Designing a minibinder for a Brachybacterium hotdog fold thioesterase

The target is a hotdog fold thioesterase from Brachybacterium.

Target sequence: MTSTDPHETSADDQAAAALAAGALHGTLSETMGMRCVRLGPDGGEMTMPVEGNLQPAGLLHGGATIALAETIGSMAALLQARAVHGDEALAVGTSISATHHRSGRSGIVTAHCRALHLGRQVASYLVEVVDEQERLLSTIQVSTMLLPPRG

Starting binder sequence: MLDIYEIGDYLIILYERNGKYFAAVLEYKPKLAFGHKVISVDEVTKEEAEILKIILEYLEKKQNQ

Co-folded model of the target and the binder:
Amino acid sequence: MTSTDPHETSADDQAAAALAAGALHGTLSETMGMRCVRLGPDGGEMTMPVEGNLQPAGLLHGGATIALAETIGSMAALLQARAVHGDEALAVGTSISATHHRSGRSGIVTAHCRALHLGRQVASYLVEVVDEQERLLSTIQVSTMLLPPRG
Amino acid sequence: MLDIYEIGDYLIILYERNGKYFAAVLEYKPKLAFGHKVISVDEVTKEEAEILKIILEYLEKKQNQ
């Protein structure tokens, strides 16, 4: 191991994972069983079970899928806001648009979030939600505004 | 595995990631949008995580009496 600071990269990854877990604690996202797998300002991955998130006909609720996408998009945006405006910065969702292509039936769904634009004032993300067979269930675009600390 | 314990103004998070176990300490910070500040994240052994879980469950239980 070199004397350079490899823990900064590892610590940043672990800090982001821990921060996400703490932020979801006691929230709707925790109740829905969401679990953050990877998170950075450029996106991440988050999982959610179909069980516990059903709509009346017994399929994955489209609104639950949107909540999953909003959660990972908002957390990624907040990391971007902190990077450009400091630790007390805010991120505010401005729009969310969803297209549901296929119904989720069982198992764990995964949201794959990637940045479409990372600015100082705006961040936008594309979220693709897939089932365990990697079939595309939904495509969601999340747009956010990045704000300096309240003052 | 994801286990979260509230002890005073701290969250203690025990989690597994890529076959490794971690213990994270977060401090409640209401001014931050995430609500917490990460104080530390340390890799622990599986045995250490199991022991920590027992201790933290006890402390959380005592705190709520």

All complexes described here are computed models, and the binding outcomes are predictions drawn from them, not measurements.

Trial 1. The binder takes E16W and L32R. Its Glu16 hydrogen bonds through the backbone to target Arg35, and its loop residue Leu32 lies against target Asp87 and Glu88. Predicted binding is greatly reduced, so the starting design remains the baseline. The model cannot place the variant reliably, leaving no contacts to interpret. Arginine might seem suited to those acidic neighbors, but neither mutation can be judged separately.

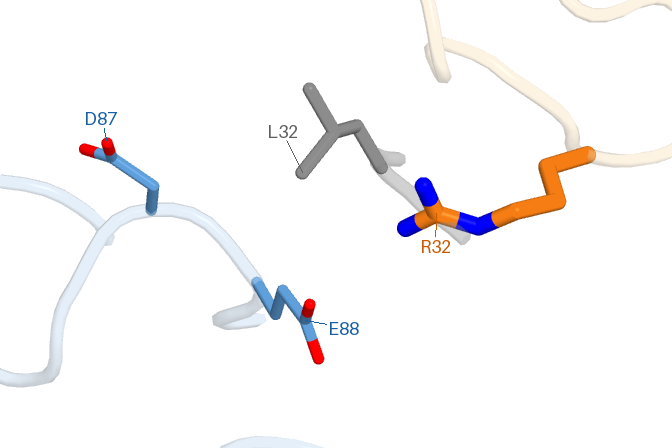
L32R near target Asp87 and Glu88, overlaid on the baseline pose, with the old side chain gray, the new one orange and target residues blue. Here and below, any dashes link polar atoms that lie close in one sampled model; the discussion ignores those that don't recur across predictions.

Trial 2. I4W and L26Y replace binder Ile4, which rests on target His25, and Leu26, which rests on target Ala18. The variant is far less likely to bind, by the model, and is dropped. No dependable pose emerges. Both mutations put large rings on strands facing the target, so crowding is a plausible cause.

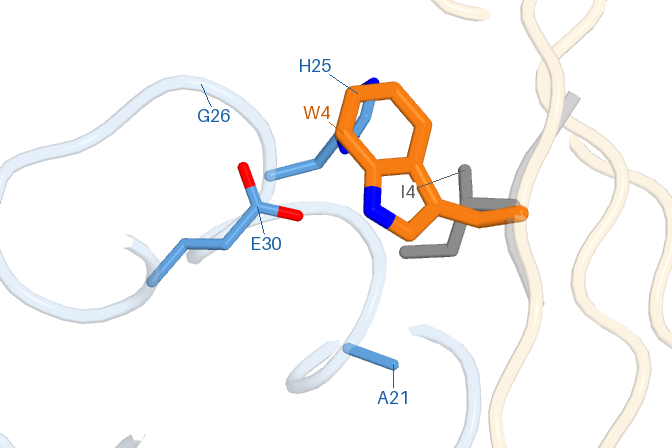
I4W overlaid on the baseline pose, with target Ala21, His25, Gly26 and Glu30.

Trial 3. R17Y changes a binder strand residue that leans on target Gln14, and H36L one that only grazes target Leu19 and Gly22. Predicted binding is essentially unchanged, and the baseline stays. Tyr17 meets target Val37, Leu36 settles on target Gly22, and binder Leu26 reaches target Leu19. The binder's loop loses some contact with target Arg82 and Glu88, so gains and losses may cancel.

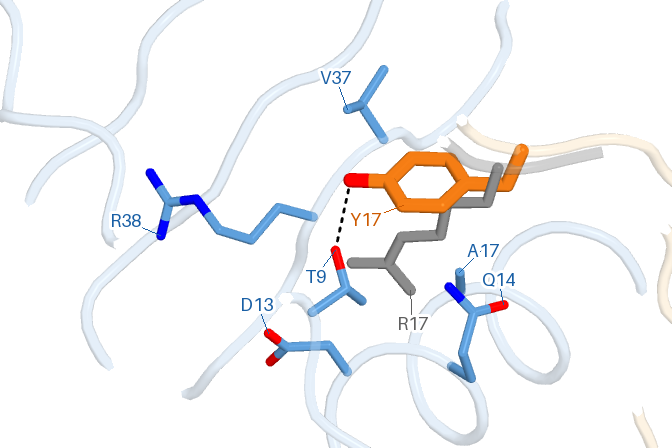
R17Y with target Asp13, Gln14, Ala17 and Val37.

Trial 4. The binder mutations are F34L and I51K. Phe34 extends from a loop into a mostly hydrophobic target patch of Leu19, Ala23, Met75, Leu78, Leu79 and Arg82, while helical Ile51 has no lasting target contact. Predicted affinity is about the same, and neither is kept. Leu34 holds target Leu19, Ala23 and Leu78 but loses the rest, and Lys51 stays off the interface. Partial hydrophobic filling of the patch appears sufficient here.

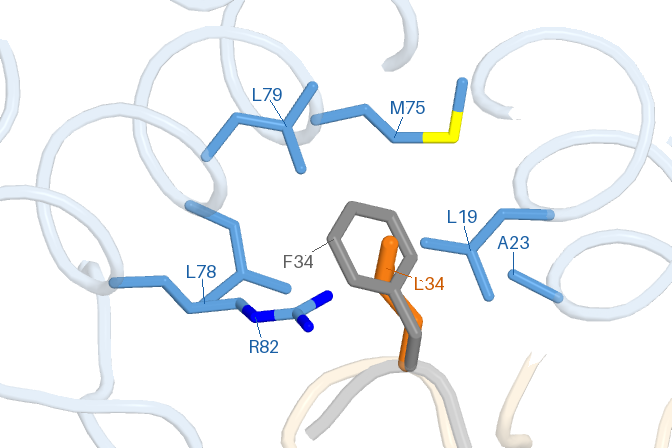
F34L with target Leu19, Ala23, Met75, Leu78, Leu79 and Arg82.

Trial 5. L11Y alters the binder strand residue covering target Gly22 and His25, and A33G the loop residue touching target Leu78. Predicted affinity is much lower, and the pair is discarded. The model finds no trustworthy arrangement. Tyrosine may be too large for the close approach to Gly22, or glycine, which lacks alanine's methyl group, may loosen the loop.

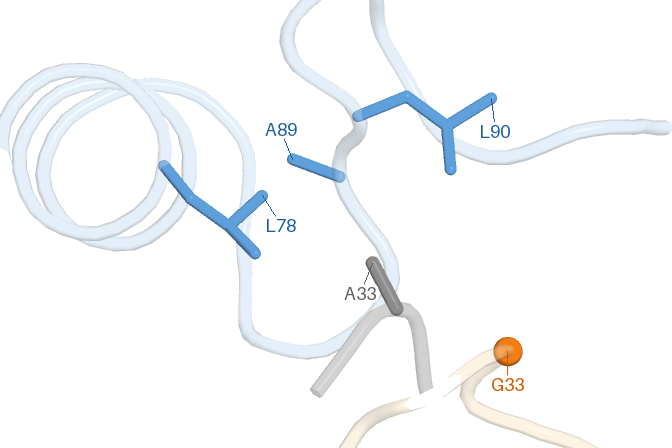
A33G overlaid on the baseline pose, with target Leu78, Ala89 and Leu90.

Trial 6. M1F is paired with L32V. Binder Met1 makes a backbone hydrogen bond to target Arg35, and binder Leu32 sits against target Asp87 and Glu88. Predicted binding falls sharply, leaving the baseline in place. The pose is too uncertain to show why. Valine's branching near the backbone could strain the loop, but the new terminal ring could equally be responsible.

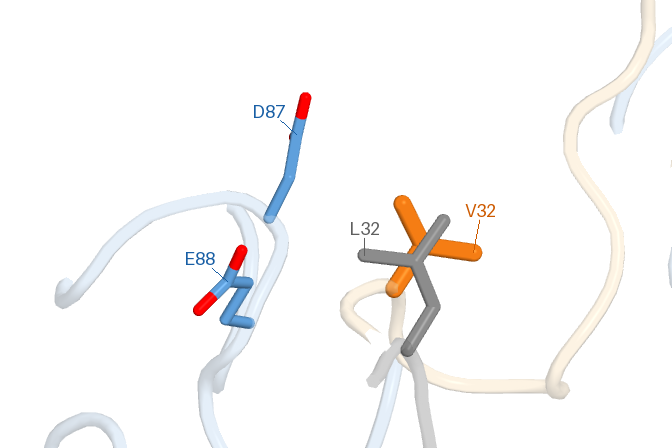
L32V overlaid on the baseline pose, with target Asp87 and Glu88.

Trial 7. E16D and L32M revisit binder Glu16, with its backbone bond to target Arg35, and Leu32, beside target Asp87 and Glu88. The model rates the variant about as likely to bind as the baseline, which is retained. Asp16 keeps the backbone bond and adds a salt bridge to Arg35, while Met32 only brushes target Arg82. Small contacts come and go elsewhere. The salt bridge brings no evident net benefit, perhaps because water competes for these charges.

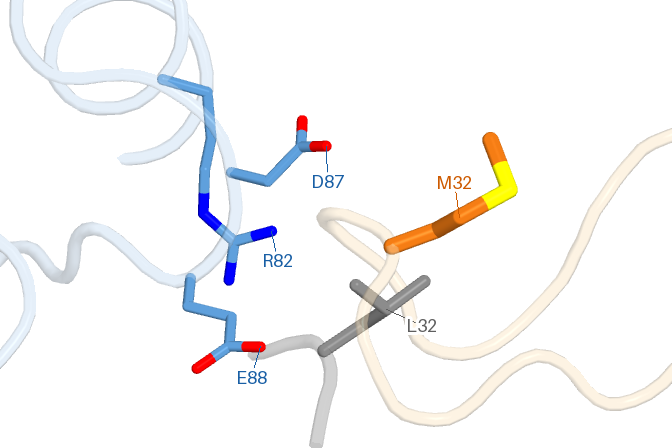
L32M with target Arg82, Asp87 and Glu88.

Trial 8. E6R replaces binder Glu6, which touches and hydrogen bonds to target His25, and R17Q replaces binder Arg17, which lies against target Gln14. Predicted binding is improved, and this variant becomes the baseline. Arg6 makes no stable target contact, while Gln17 hydrogen bonds to Gln14. Binder Tyr15 gains a bond to the Gln14 backbone, and binder Ile4 and Ile13 reach target Ala21 and Ala18, respectively, although some loop contacts lapse. The strands may sit better on the target helix, but the credit cannot be divided between the mutations.

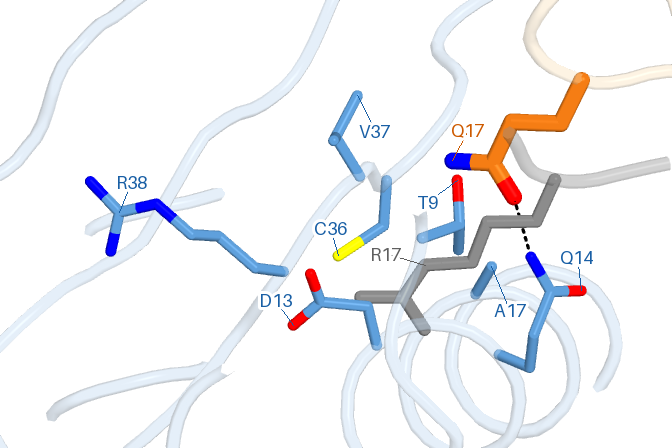
R17Q with target Asp13, Gln14, Ala17 and Val37.

Trial 9. H36L returns on its own, at the binder histidine that skims target Leu19 and Gly22. Predicted affinity is higher, and Leu36 joins the baseline. It packs against Gly22, and binder Lys31 gains a backbone-to-backbone hydrogen bond with target Glu88, while the new Ile4 and Ile13 contacts fade. Glycine leaves the target helix uncovered, which probably suits a nonpolar partner better than histidine. The flat result in trial 3 suggests that the benefit depends on the surrounding sequence.

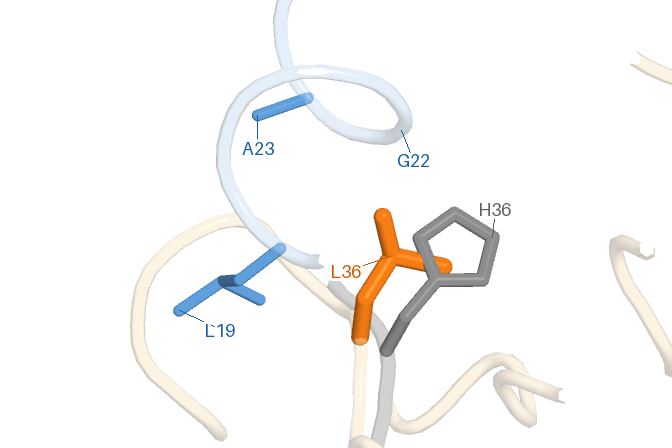
H36L with target Leu19, Gly22 and Ala23.

Trial 10. L2R replaces binder Leu2, which lies along target Arg35. The variant is less likely to bind, by the model, and is set aside. Arg2 makes only glancing contact with target Ala21, Met34 and Arg35, and backbone-mediated bonds from binder Tyr15 and Lys31 disappear. Leucine can cover the nonpolar stem of Arg35, whereas a second arginine probably fits less well and brings an unwelcome positive charge.

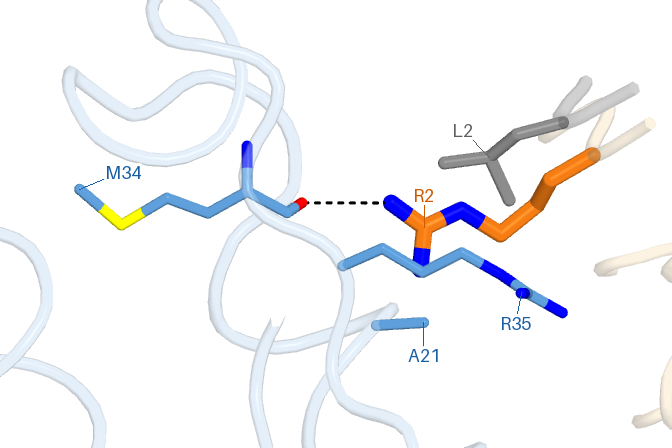
L2R with target Ala21, Met34 and Arg35.

Trial 11. The next mutations are Y15F and L32A. Binder Tyr15 hydrogen bonds to target Gln14 and rests on it and Ala17, while binder Leu32 now bonds through its backbone to target Arg82. Predicted binding is improved, and both enter the baseline. Phe15 lies over target Ala17 and Ala18, Ala32 keeps the backbone bond, and binder Ile4 regains target Ala21. The bonds from binder positions 15 and 17 to Gln14 are lost, as is the backbone bond to target Glu88. A nonpolar ring may suit the alanines better, though the smaller loop residue could also account for the gain.

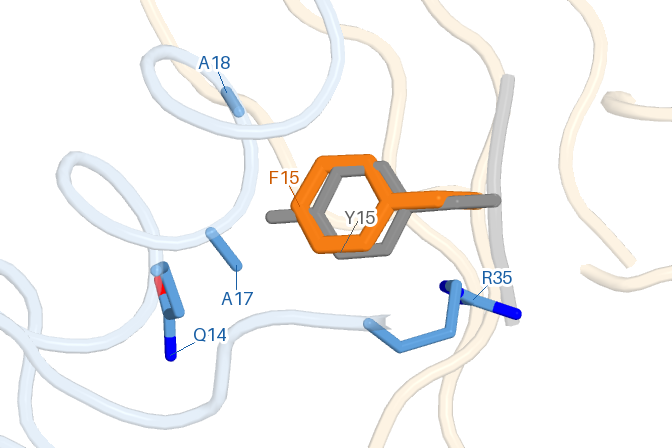
Y15F with target Gln14, Ala17, Ala18 and Arg35.

Trial 12. L2R is combined with I4V. Binder Leu2 now touches target Ala21 and Arg35, and binder Ile4 touches target Ala21 and His25. Predicted affinity is lower, so the baseline holds. Arg2 keeps leucine's partners but places its charge close to that of Arg35, and the shorter Val4 reaches only His25. Together with trial 10, this points to charge repulsion as a likely cost.

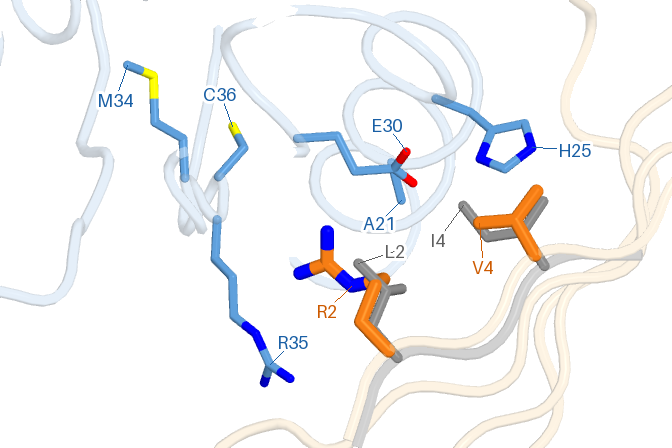
L2R and I4V with target Ala21, His25, Met34 and Arg35.

Trial 13. K62E reverses a charge on the binder's helix, where Lys62 has no regular contact with the target. Predicted binding is unchanged, and the mutation is not adopted. Glu62 also stays clear of the target, which probably explains the indifference.

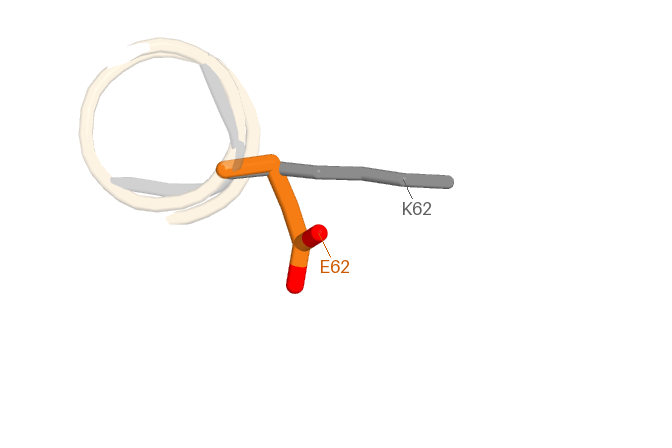
K62E, with no target residue near enough to be drawn.

Trial 14. D3E changes a binder residue without a consistent target partner, and I4V shortens the one spanning target Ala21 and His25. Predicted affinity holds roughly level, and the baseline is kept. Glu3 gains no partner, Val4 retains only His25, and binder Leu26 slips off target Leu19. Valine seems tolerable here, which further implicates L2R in trial 12.

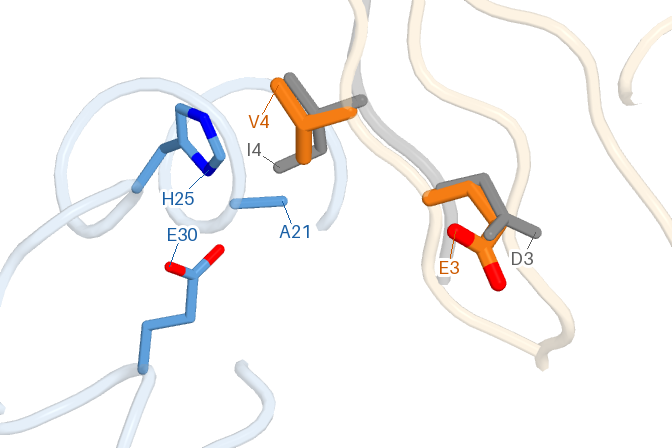
I4V and D3E with target Ala21, His25 and Glu30.

Trial 15. E16K reverses the charge of binder Glu16, whose backbone bonds to target Arg35. The model sees no real change in binding, and Glu16 stays. Lys16 preserves the bond. Because the link runs through the main chain, side-chain charge appears to matter little at this position.

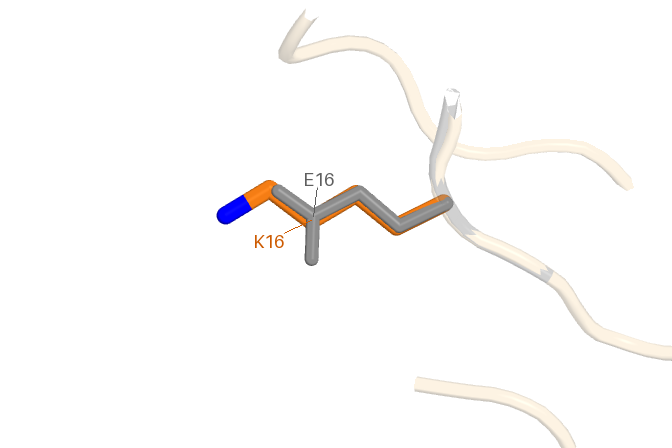
E16K, with no target residue within drawing distance.

Trial 16. F22Y adds a hydroxyl to binder Phe22, which rests against target Gln14. Predicted binding is about the same, so the mutation is left out. Tyr22 keeps the packing and adds a hydrogen bond to Gln14, which may merely replace one with water.

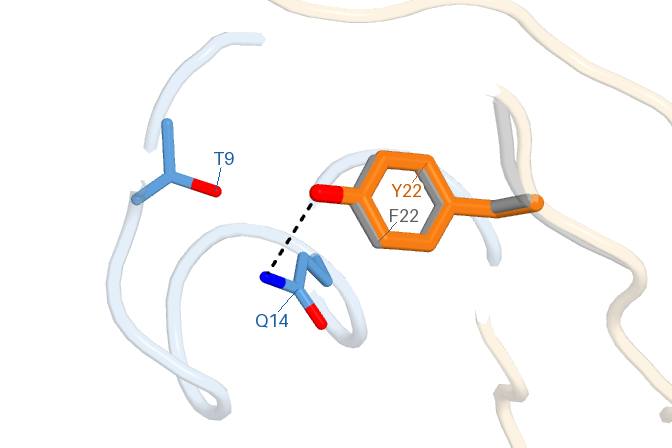
F22Y with target Thr9 and Gln14.

The best design is the baseline from trial 11, carrying E6R, Y15F, R17Q, L32A and H36L. Its predicted binding is greatly improved over the start, and its interface is modeled with confidence.

Final binder sequence: MLDIYRIGDYLIILFEQNGKYFAAVLEYKPKAAFGLKVISVDEVTKEEAEILKIILEYLEKKQNQ

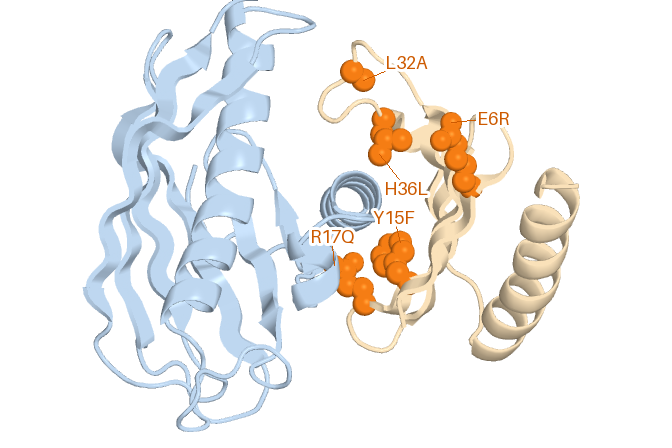
The final complex, with the target pale blue, the binder pale orange and side chains that differ from the start as orange spheres.

The predictions favor a nonpolar sheet face over the target helix running from Gln14 to Ala23. On the binder, Leu2, Ile4, Leu11, Ile13, Phe15, Leu26, Leu36 and Val38 cover target Ala17, Ala18, Leu19, Ala21 and Gly22, and an aromatic ring at position 22 rests on target Gln14. Leucine in place of histidine at binder position 36 is the only gain isolated to one mutation. Binder position 34 suits a hydrophobic side chain, either phenylalanine or leucine, for the patch around target Leu19, Ala23 and Leu78.

At the edges, the final model relies on backbone hydrogen bonds from binder positions 1 and 16 to target Arg35, and from 31 and 32 to target Arg82, with binder Lys31 also forming a salt bridge to target Glu88. Alanine serves at position 32, and position 16 accepts either charge. Extra polar bonds to target Gln14 or Arg35 bring no dependable predicted gain, nor do the tested changes to the binder's helix.

The clearest thing to avoid is arginine at binder position 2, beside target Arg35. Large aromatics at binder positions 1, 4, 11, 16 and 26, arginine or valine at 32, and glycine at 33 also call for caution, although their steep predicted losses all come from paired mutations.